# Reshaping a nanobody against a DUF309 protein

A glutamate on a helix presents its negative charge to the nanobody at this site on a DUF309 domain-containing protein from Bacillales. More glutamates lie nearby, and a stretch near the target's N-terminus adds serines, a histidine, a proline and a leucine.

Target sequence: MKSSYHPLYVEFFKCYHREEYWEAHEVLEELWQTQRENDFYHGLIQIAAIMHQLKRGKVRGARKLADSAFRYLTPFAPSKDGVAVDEVLAWLKKCLELLPEGIEKMDPGKVEQLGIGTCRLPAL

Starting nanobody: EVQLLESGGGEVQPGGSLRLSCAASGFTFSDYYMSWYRQAPGKQREWVSTIDYDGLTFYAESVKGRFTISRDNAKNTLYLQMSSLRAEDTAVYYCAKLGIRRGGRKRYKISWGQGTLVTVKP

The predicted pose of the binder on its target:
């Protein structure tokens, strides 16, 4: 298939769907370094970082990243390059509403009980 | 040490053609994805095209149908055949070794060439 998507962009989604969030972050960061003004890539990098933090119970970090990712991704609503940005923004708002303030970490099992779930991204 | 040396740039009239080459050394060329990028004055670097280690090609929408990427693994050389050139194609063109390696899925750093200037004159 002849695709107009950069192969590192595609690789990001493959890593993400294998729940390899640290690797996904690193892959898209490499692409972003070639286009540092690309806020869309920057925001997606932060989505992978949020998932990584949530799996480790790092709720303060996840909350800060959610606030930042929301700002980076808002201009790209409702969608861009196969990503349903409106749905991602709704998920980020859920993070900001449900993640507790005032603590750095909590048990990962209790983070799961908050019902935030996984941010849905396309399988490209 | 990875070395990527571009050549083939120059001045051309609109609608003209050029062929860029990139001589590669310091790594197993046939194992990596290879790419062309470009950077016009005052703009950020832009992806142009990628060819994987099995020869599958990828193109940015702005060049699809006009540019053809290819590789010669025996000569460790990456090519970009450019045709139907337009003023907006004026840029320094960079050869890049992507971090995607045969059999590997880990992050790798992009390596860059020095660039070759393509100028499309009215």
């Amino acid at each position: 298939m002849k695709s107009s998507y950069h192969p590192l962009y595609v690789e990001f989604f493959k890593c993400y769907h294998r729940e390899e969030y640290w690797e996904a972050h690193e892959v898209l960061e490499e692409l972003w370094q070639t286009q540092r003004e690309n806020d869309f890539y920057h925001g997606l990098i932060q989505i992978a970082a949020i998932m990584h933090q949530l799996k480790r119970g790092k709720v303060r970090g996840a909350r800060k990243l959610a606030d930042s990712a929301f700002r980076y991704l808002t201009p790209f609503a409702p969608s861009k390059d196969g990503v349903a940005v409106d749905e991602v923004l709704a998920w980020l708002k859920k993070c900001l509403e449900l993640l507790p303030e005032g603590i750095e970490k909590m048990d990962p099992g209790k983070v799961e009980q908050l019902g935030i779930g996984t941010c849905r991204l396309p399988a490209l | 040490e990875v070395q990527l040396l571009e050549s083939g740039g120059g001045e051309v009239q609109p609608g003209g053609s050029l062929r860029l080459s990139c001589a590669a050394s310091g790594f197993t060329f046939s194992d990596y994805y290879m790419s062309w990028y470009r950077q016009a004055p005052g703009k950020q670097r832009e992806w142009v095209s990628t060819i994987d280690y099995d020869g599958l090609t990828f193109y940015a929408e702005s060049v699809k149908g006009r540019f053809t990427i290819s590789r010669d693994n025996a000569k460790n050389t990456l090519y970009l055949q450019m045709s139907s050139l337009r003023a907006e194609d004026t840029a320094v063109y960079y050869c890049a070794k992507l971090g995607i390696r045969r059999g590997g899925r880990k992050r790798y750093k992009i390596s860059w060439g020095q660039g070759t200037l393509v100028t499309v004159k009215p």

At the start, nanobody Tyr33, Trp47 and Thr50 surround target Pro7, while framework Tyr37 and Trp112 rest against target Thr34. The third binding loop, CDR3, reaches target Leu8, Glu26 and Glu30.

All structures and changes in binding here are computed predictions rather than measurements. Numbering is sequential along each chain and follows no antibody scheme. Each round alters the nanobody, starting from the best design so far, and only favored swaps carry forward.

## Round 1: position 99

Glutamate in place of Gly99 in CDR3 is disfavored by the calculation. Glycine only grazes target Glu30, and the variant cannot be placed reliably. Crowding or charge repulsion may be responsible.

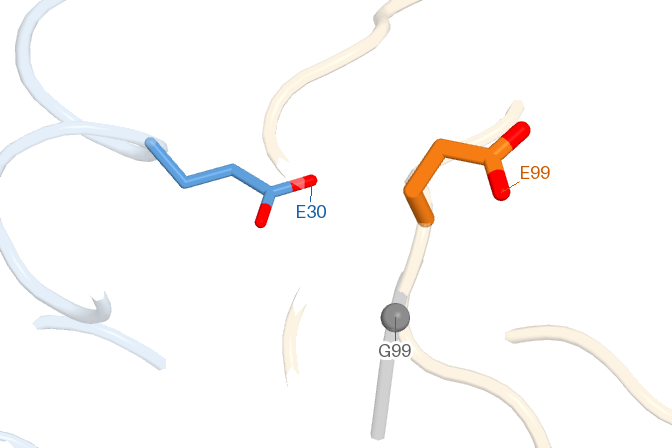
Glutamate (orange) replaces Gly99 (gray), with target Glu30 in blue. These views use one predicted model apiece and draw its polar contacts as dashes; the discussion ignores those that don't recur across predictions.

## Round 2: position 109

Threonine in place of Lys109 in CDR3 leaves the calculation indifferent. Both residues merely brush target Glu30. A new salt bridge between nanobody Lys106 and target Glu23 brings no evident advantage.

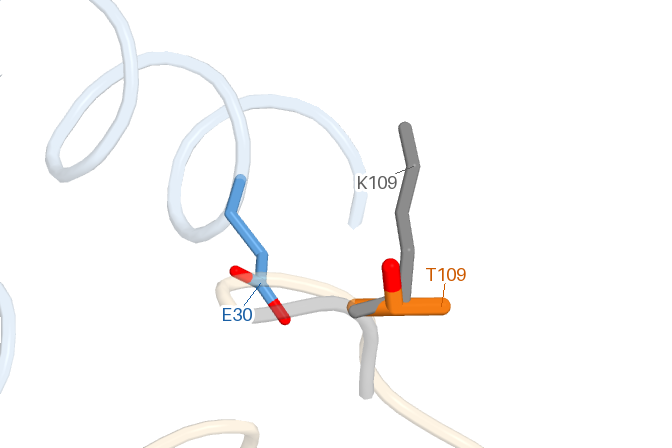
Threonine replaces Lys109, shown with target Glu30.

## Round 3: position 59

Asparagine in place of Tyr59 in CDR2 comes out about even. Faint contact with target Ser3 and Ser4 becomes a backbone-to-backbone hydrogen bond with Ser3, so an added bond need not improve a design.

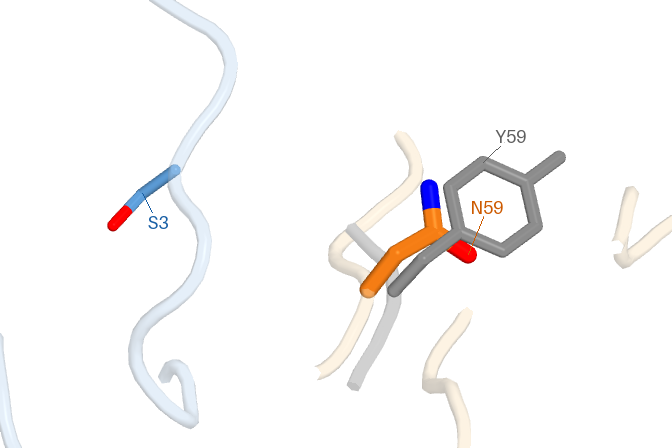
Asparagine replaces Tyr59, shown with target Ser3.

## Round 4: positions 59 and 109

With threonine in place of both Tyr59 and Lys109, the design is favored by the calculation, and both swaps carry forward. Thr59 bonds backbone to backbone with target Ser3, while Thr109 has no lasting target contact.

The contacts do not explain the gain, since Asn59 makes the same bond without benefit. Thr109 alone is neutral and Thr59 is untested alone, so credit belongs to the pair.

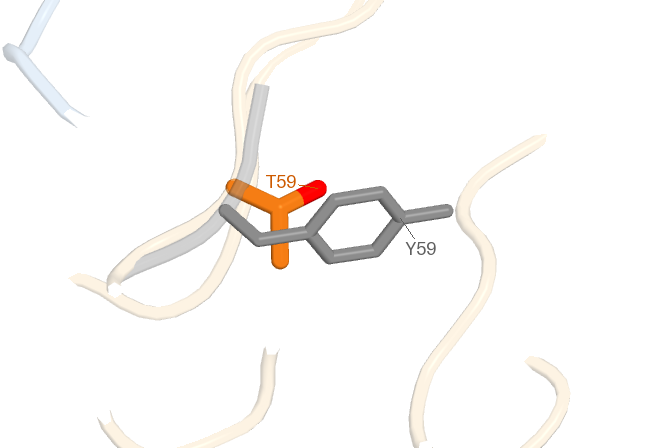
Threonine replaces Tyr59, with no target residue near enough to draw.

## Round 5: positions 58 and 59

Valine in place of Phe58 and glutamine in place of Thr59 are strongly disfavored together. In CDR2, position 58 trades target Pro7 for Ser4, and position 59 loses its bond to target Ser3. Nanobody Gly99 also loses the backbone hydrogen bond it now makes with target Glu30. Gains elsewhere, including a bond from nanobody Glu61 to target Ser4, apparently cannot compensate.

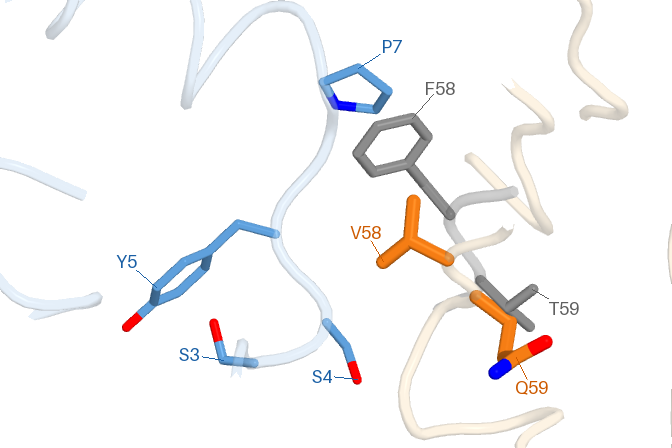
Valine replaces Phe58 and glutamine replaces Thr59, with target Ser3, Ser4, Tyr5 and Pro7.

## Round 6: position 105

Glycine in place of Arg105 in CDR3 is heavily disfavored. Arginine sits near target Arg18, so removing a like charge might seem helpful, yet no dependable binding arrangement emerges. The contacts offer no explanation, though arginine may help position the loop.

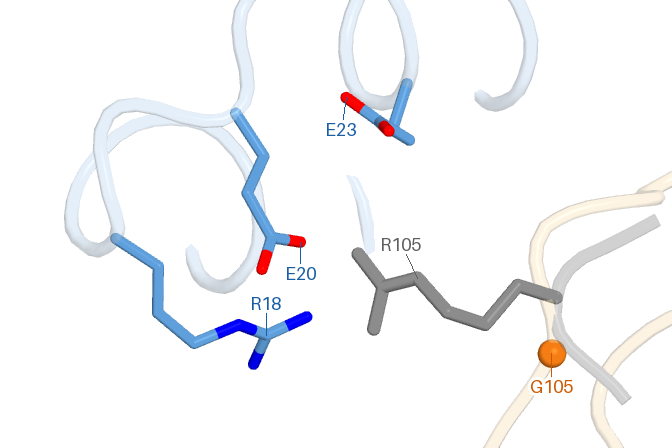
Glycine replaces Arg105, shown with target Arg18, Glu20 and Glu23.

## Round 7: positions 99 and 110

Given alanine in place of Gly99 and leucine in place of Ile110, the calculation disfavors the result. Ala99 keeps the backbone bond to target Glu30, but position 110 in CDR3 shifts from that glutamate to target Thr34. Either the added methyl group or the altered packing could be costly.

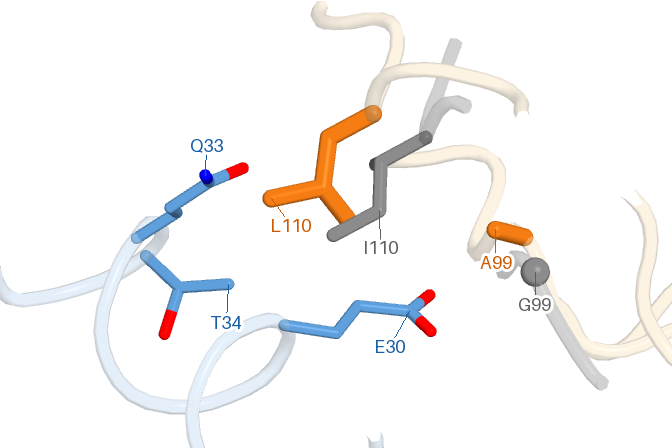
Leucine replaces Ile110 and alanine replaces Gly99, with target Glu30, Gln33 and Thr34.

## Round 8: position 98

Tyrosine in place of Leu98 in CDR3 is strongly disfavored. Leucine hardly meets target His6 and Glu30, whereas tyrosine hydrogen-bonds to His6 and presses against it and target Leu8. Nanobody Ile100 loses its own contact with Leu8, suggesting that the bulky ring displaces the neighboring loop residues.

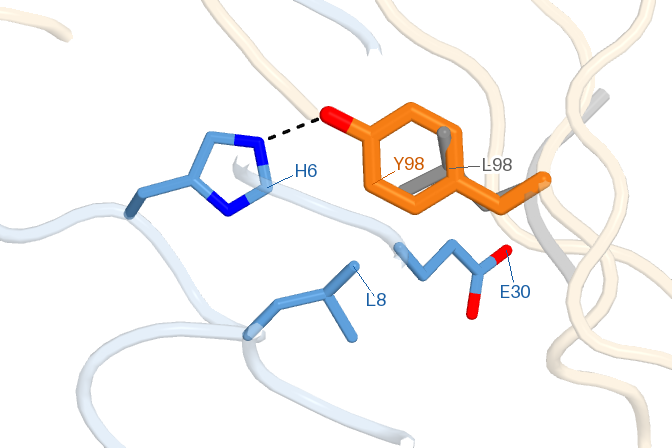
Tyrosine replaces Leu98, shown with target His6, Leu8 and Glu30.

## Round 9: positions 99 and 100

Glutamate in place of Gly99, with leucine in place of Ile100, is sharply disfavored. Leu100 extends its reach from target Leu8 to Pro7 and Glu11, and nanobody Arg105 gains a salt bridge with target Glu23. Glu99 keeps the backbone bond but pushes a negative side chain against target Glu30, which may outweigh those additions.

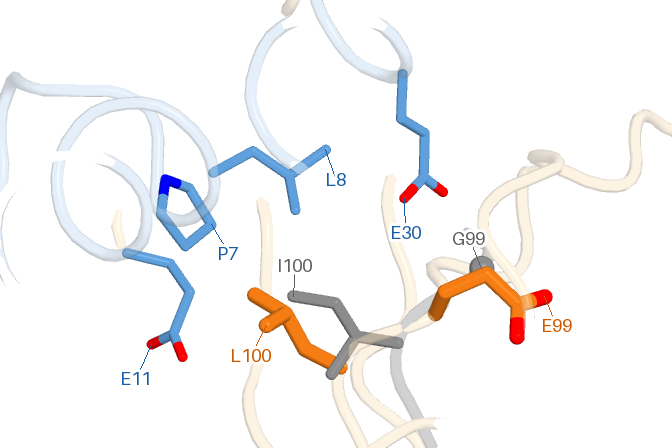
Leucine replaces Ile100 and glutamate replaces Gly99, with target Pro7, Leu8, Glu11 and Glu30.

## Round 10: position 100

Threonine in place of Ile100 is strongly favored by the calculation and joins the best design so far. Isoleucine leans on target Leu8, whereas threonine hydrogen-bonds to target Glu30 through both backbone and side chain. Threonine keeps isoleucine's branching near the backbone and adds a hydroxyl, which plausibly suits the carboxylate.

Elsewhere, nanobody Gln44 gains a hydrogen bond to target Glu37, and nanobody Arg107 settles against target Val27.

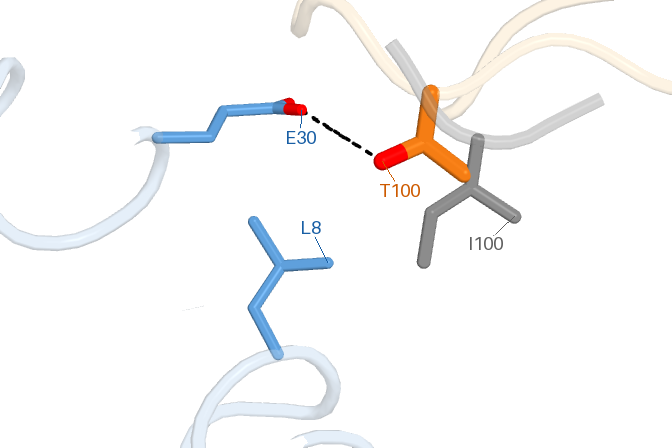
Threonine replaces Ile100, shown with target Leu8 and Glu30.

## Round 11: positions 99 and 105

Asparagine in place of Gly99 and phenylalanine in place of Arg105 give a heavily disfavored design. Asn99 retains the backbone bond. Arg105 by now forms a salt bridge with target Glu20 and lies against Glu23, but the uncharged ring meets target Glu30 instead. Nanobody Arg107 loses its salt bridges to target Glu23 and Glu30, suggesting wider disruption of charge pairing.

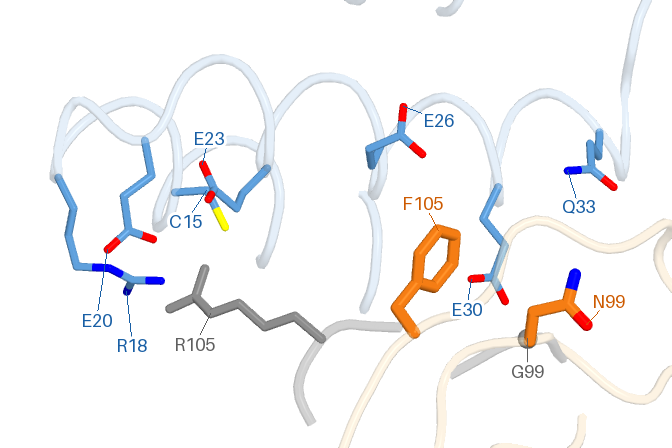
Phenylalanine replaces Arg105 and asparagine replaces Gly99, with target residues including Glu20, Glu23 and Glu30.

## Round 12: positions 33 and 58

With tryptophan in place of Tyr33 in CDR1 and aspartate in place of Phe58, the calculation strongly disfavors the design. Both original rings rest on target Pro7, and the variant finds no convincing fit. Aromatic faces suit proline, so extra bulk or a new charge could spoil this cluster.

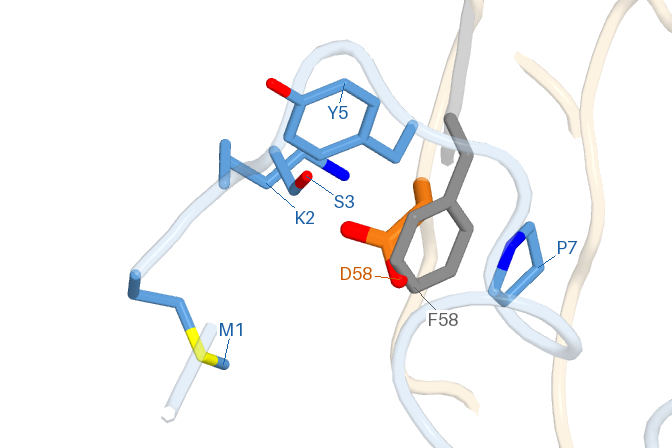
Aspartate replaces Phe58, with target residues including Ser3, Tyr5 and Pro7.

## Round 13: positions 50 and 105

Isoleucine in place of Thr50 in CDR2, paired with lysine in place of Arg105, is strongly disfavored. The original residues contact target Pro7 and the Glu20 region, respectively, while the variant's placement is uncertain. Preserving the positive charge does not rescue this pair, though either swap could be responsible.

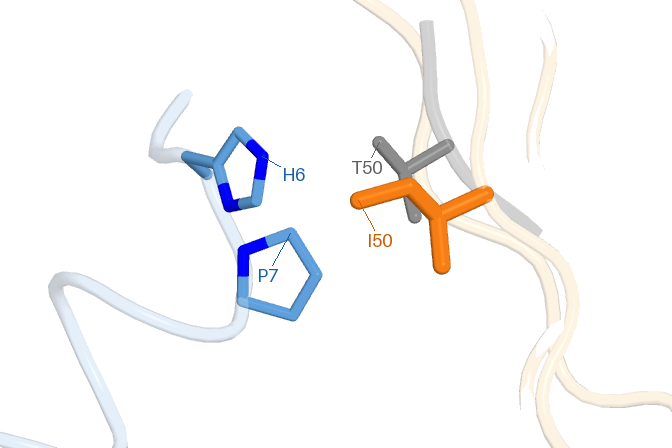
Isoleucine replaces Thr50, shown with target His6 and Pro7.

## Round 14: positions 57 and 58

Histidine in place of Thr57 and valine in place of Phe58 are sharply disfavored. Position 57 gives up a marginal contact with target Ser3, while Val58 touches target Ser4 and Pro7. Nanobody Tyr33 leaves that proline, and nanobody Thr59 and Lys64 lose their bonds to Ser3, suggesting that this edge of the interface shifts.

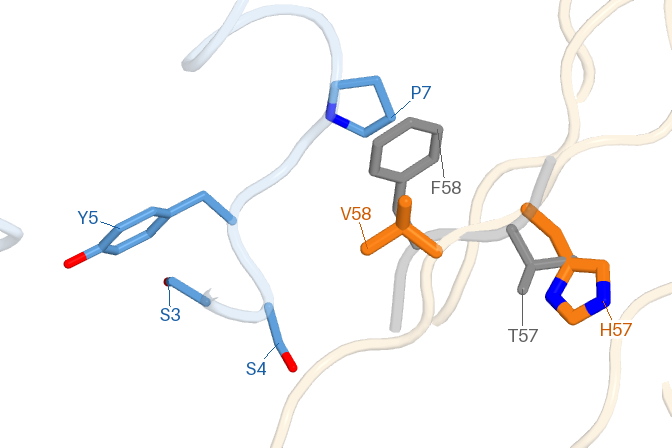
Valine replaces Phe58 and histidine replaces Thr57, with target Ser3, Ser4, Tyr5 and Pro7.

## Round 15: positions 58 and 105

Serine in place of Phe58, with glycine in place of Arg105, is disfavored by the calculation. Serine still meets target Pro7 but offers less nonpolar surface, and glycine abandons target Glu20 and Glu23. Either loss could matter.

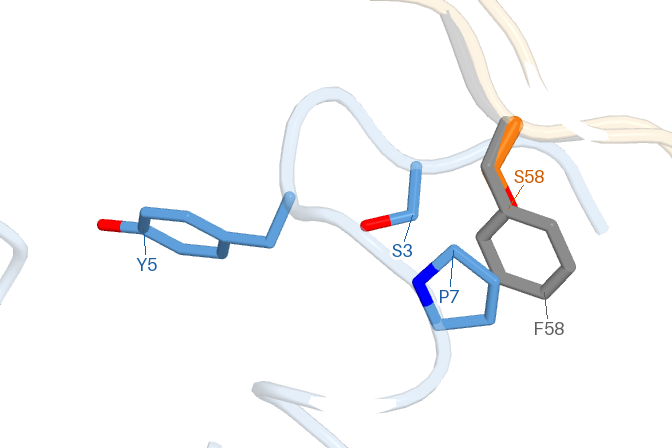
Serine replaces Phe58, shown with target Ser3, Tyr5 and Pro7.

## Round 16: positions 99 and 105

Combining asparagine in place of Gly99 with serine in place of Arg105 is heavily disfavored. Asn99 keeps its backbone bond and presses on target Glu30, while Ser105 makes no stable contact. Nanobody Thr100 loses a hydrogen bond to that glutamate, and nanobody Arg107 releases target Glu23 and Val27, so the cost may spread along the loop.

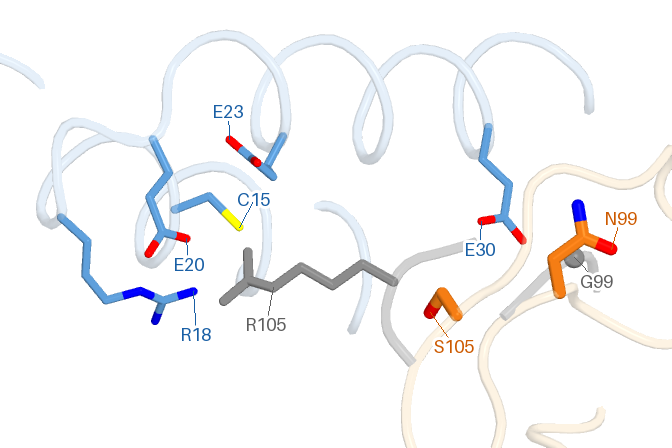
Serine replaces Arg105 and asparagine replaces Gly99, with target residues including Glu20, Glu23 and Glu30.

## Round 17: positions 99 and 100

Serine in place of Gly99 and leucine in place of Thr100 yield a strongly disfavored design. Serine adds a hydrogen bond to target Glu30, but leucine surrenders threonine's bonds there to lie against target Pro7, Leu8 and Glu11. Framework bonds to target Thr34 and Ser3 also vanish. The new contacts appear to be a poor trade.

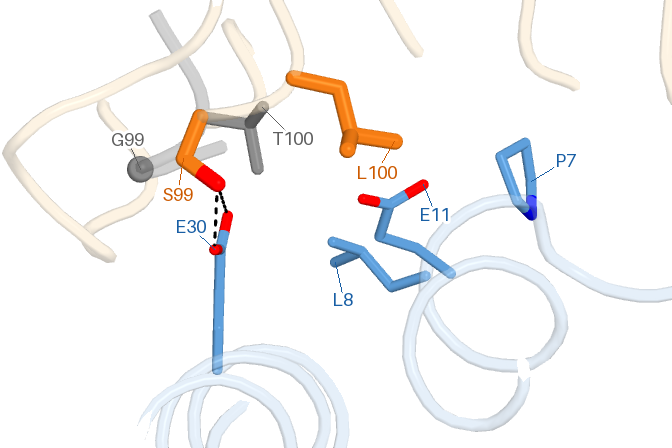
Leucine replaces Thr100 and serine replaces Gly99, with target Pro7, Leu8, Glu11 and Glu30.

## Round 18: position 59

Asparagine in place of Thr59 is neither favored nor disfavored, so threonine stays. The backbone bond to target Ser3 fades to light contact with Ser3 and Ser4, again suggesting that this bond contributes little alone.

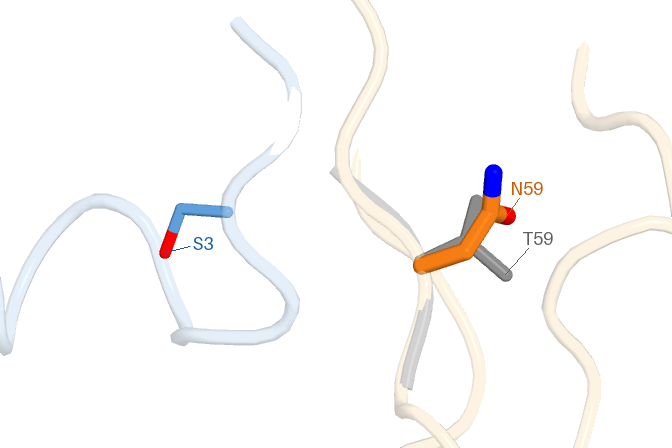
Asparagine replaces Thr59, shown with target Ser3.

## What this target wants

The best design overall comes from round 10, with threonine in place of Tyr59, Ile100 and Lys109. The calculation strongly favors it over the start, and its interface is predicted with confidence.

Final nanobody: EVQLLESGGGEVQPGGSLRLSCAASGFTFSDYYMSWYRQAPGKQREWVSTIDYDGLTFTAESVKGRFTISRDNAKNTLYLQMSSLRAEDTAVYYCAKLGTRRGGRKRYTISWGQGTLVTVKP

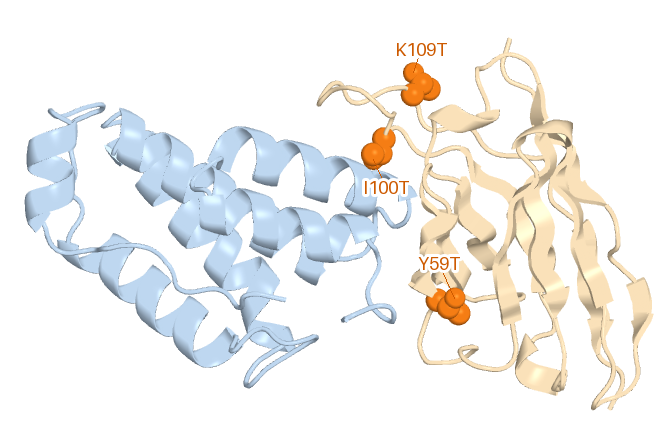
The final complex shows the target in pale blue, the nanobody in pale orange and the changed side chains as orange spheres.

The predictions favor a CDR3 that complements the target's acidic surface. Nanobody position 100 suits a small hydroxyl side chain, threonine, which joins the backbone of Gly99 in hydrogen-bonding to target Glu30. Nanobody Arg105 pairs with target Glu20, and Arg107 with target Glu23 and Glu30, while nanobody Ile110 adds nonpolar packing.

Around target Pro7, the predictions favor keeping the nanobody's aromatic Tyr33 and Phe58 and compact Thr50, although these are only changed in paired swaps. Framework aromatics Tyr37, Trp47 and Trp112 cover target His6 and Thr34, and polar Gln44 and Lys64 bond to target Glu37 and Ser3. Alternatives at these framework positions are untested. Threonines at nanobody positions 59 and 109 are favored together.

The calculation argues against a side chain at nanobody position 99, a bulky ring at 98, and replacing Arg105 or Phe58, with much of that evidence coming from combined swaps. It also disfavors several designs that gain contacts while losing established ones, so judge each swap by its effect on the whole predicted interface.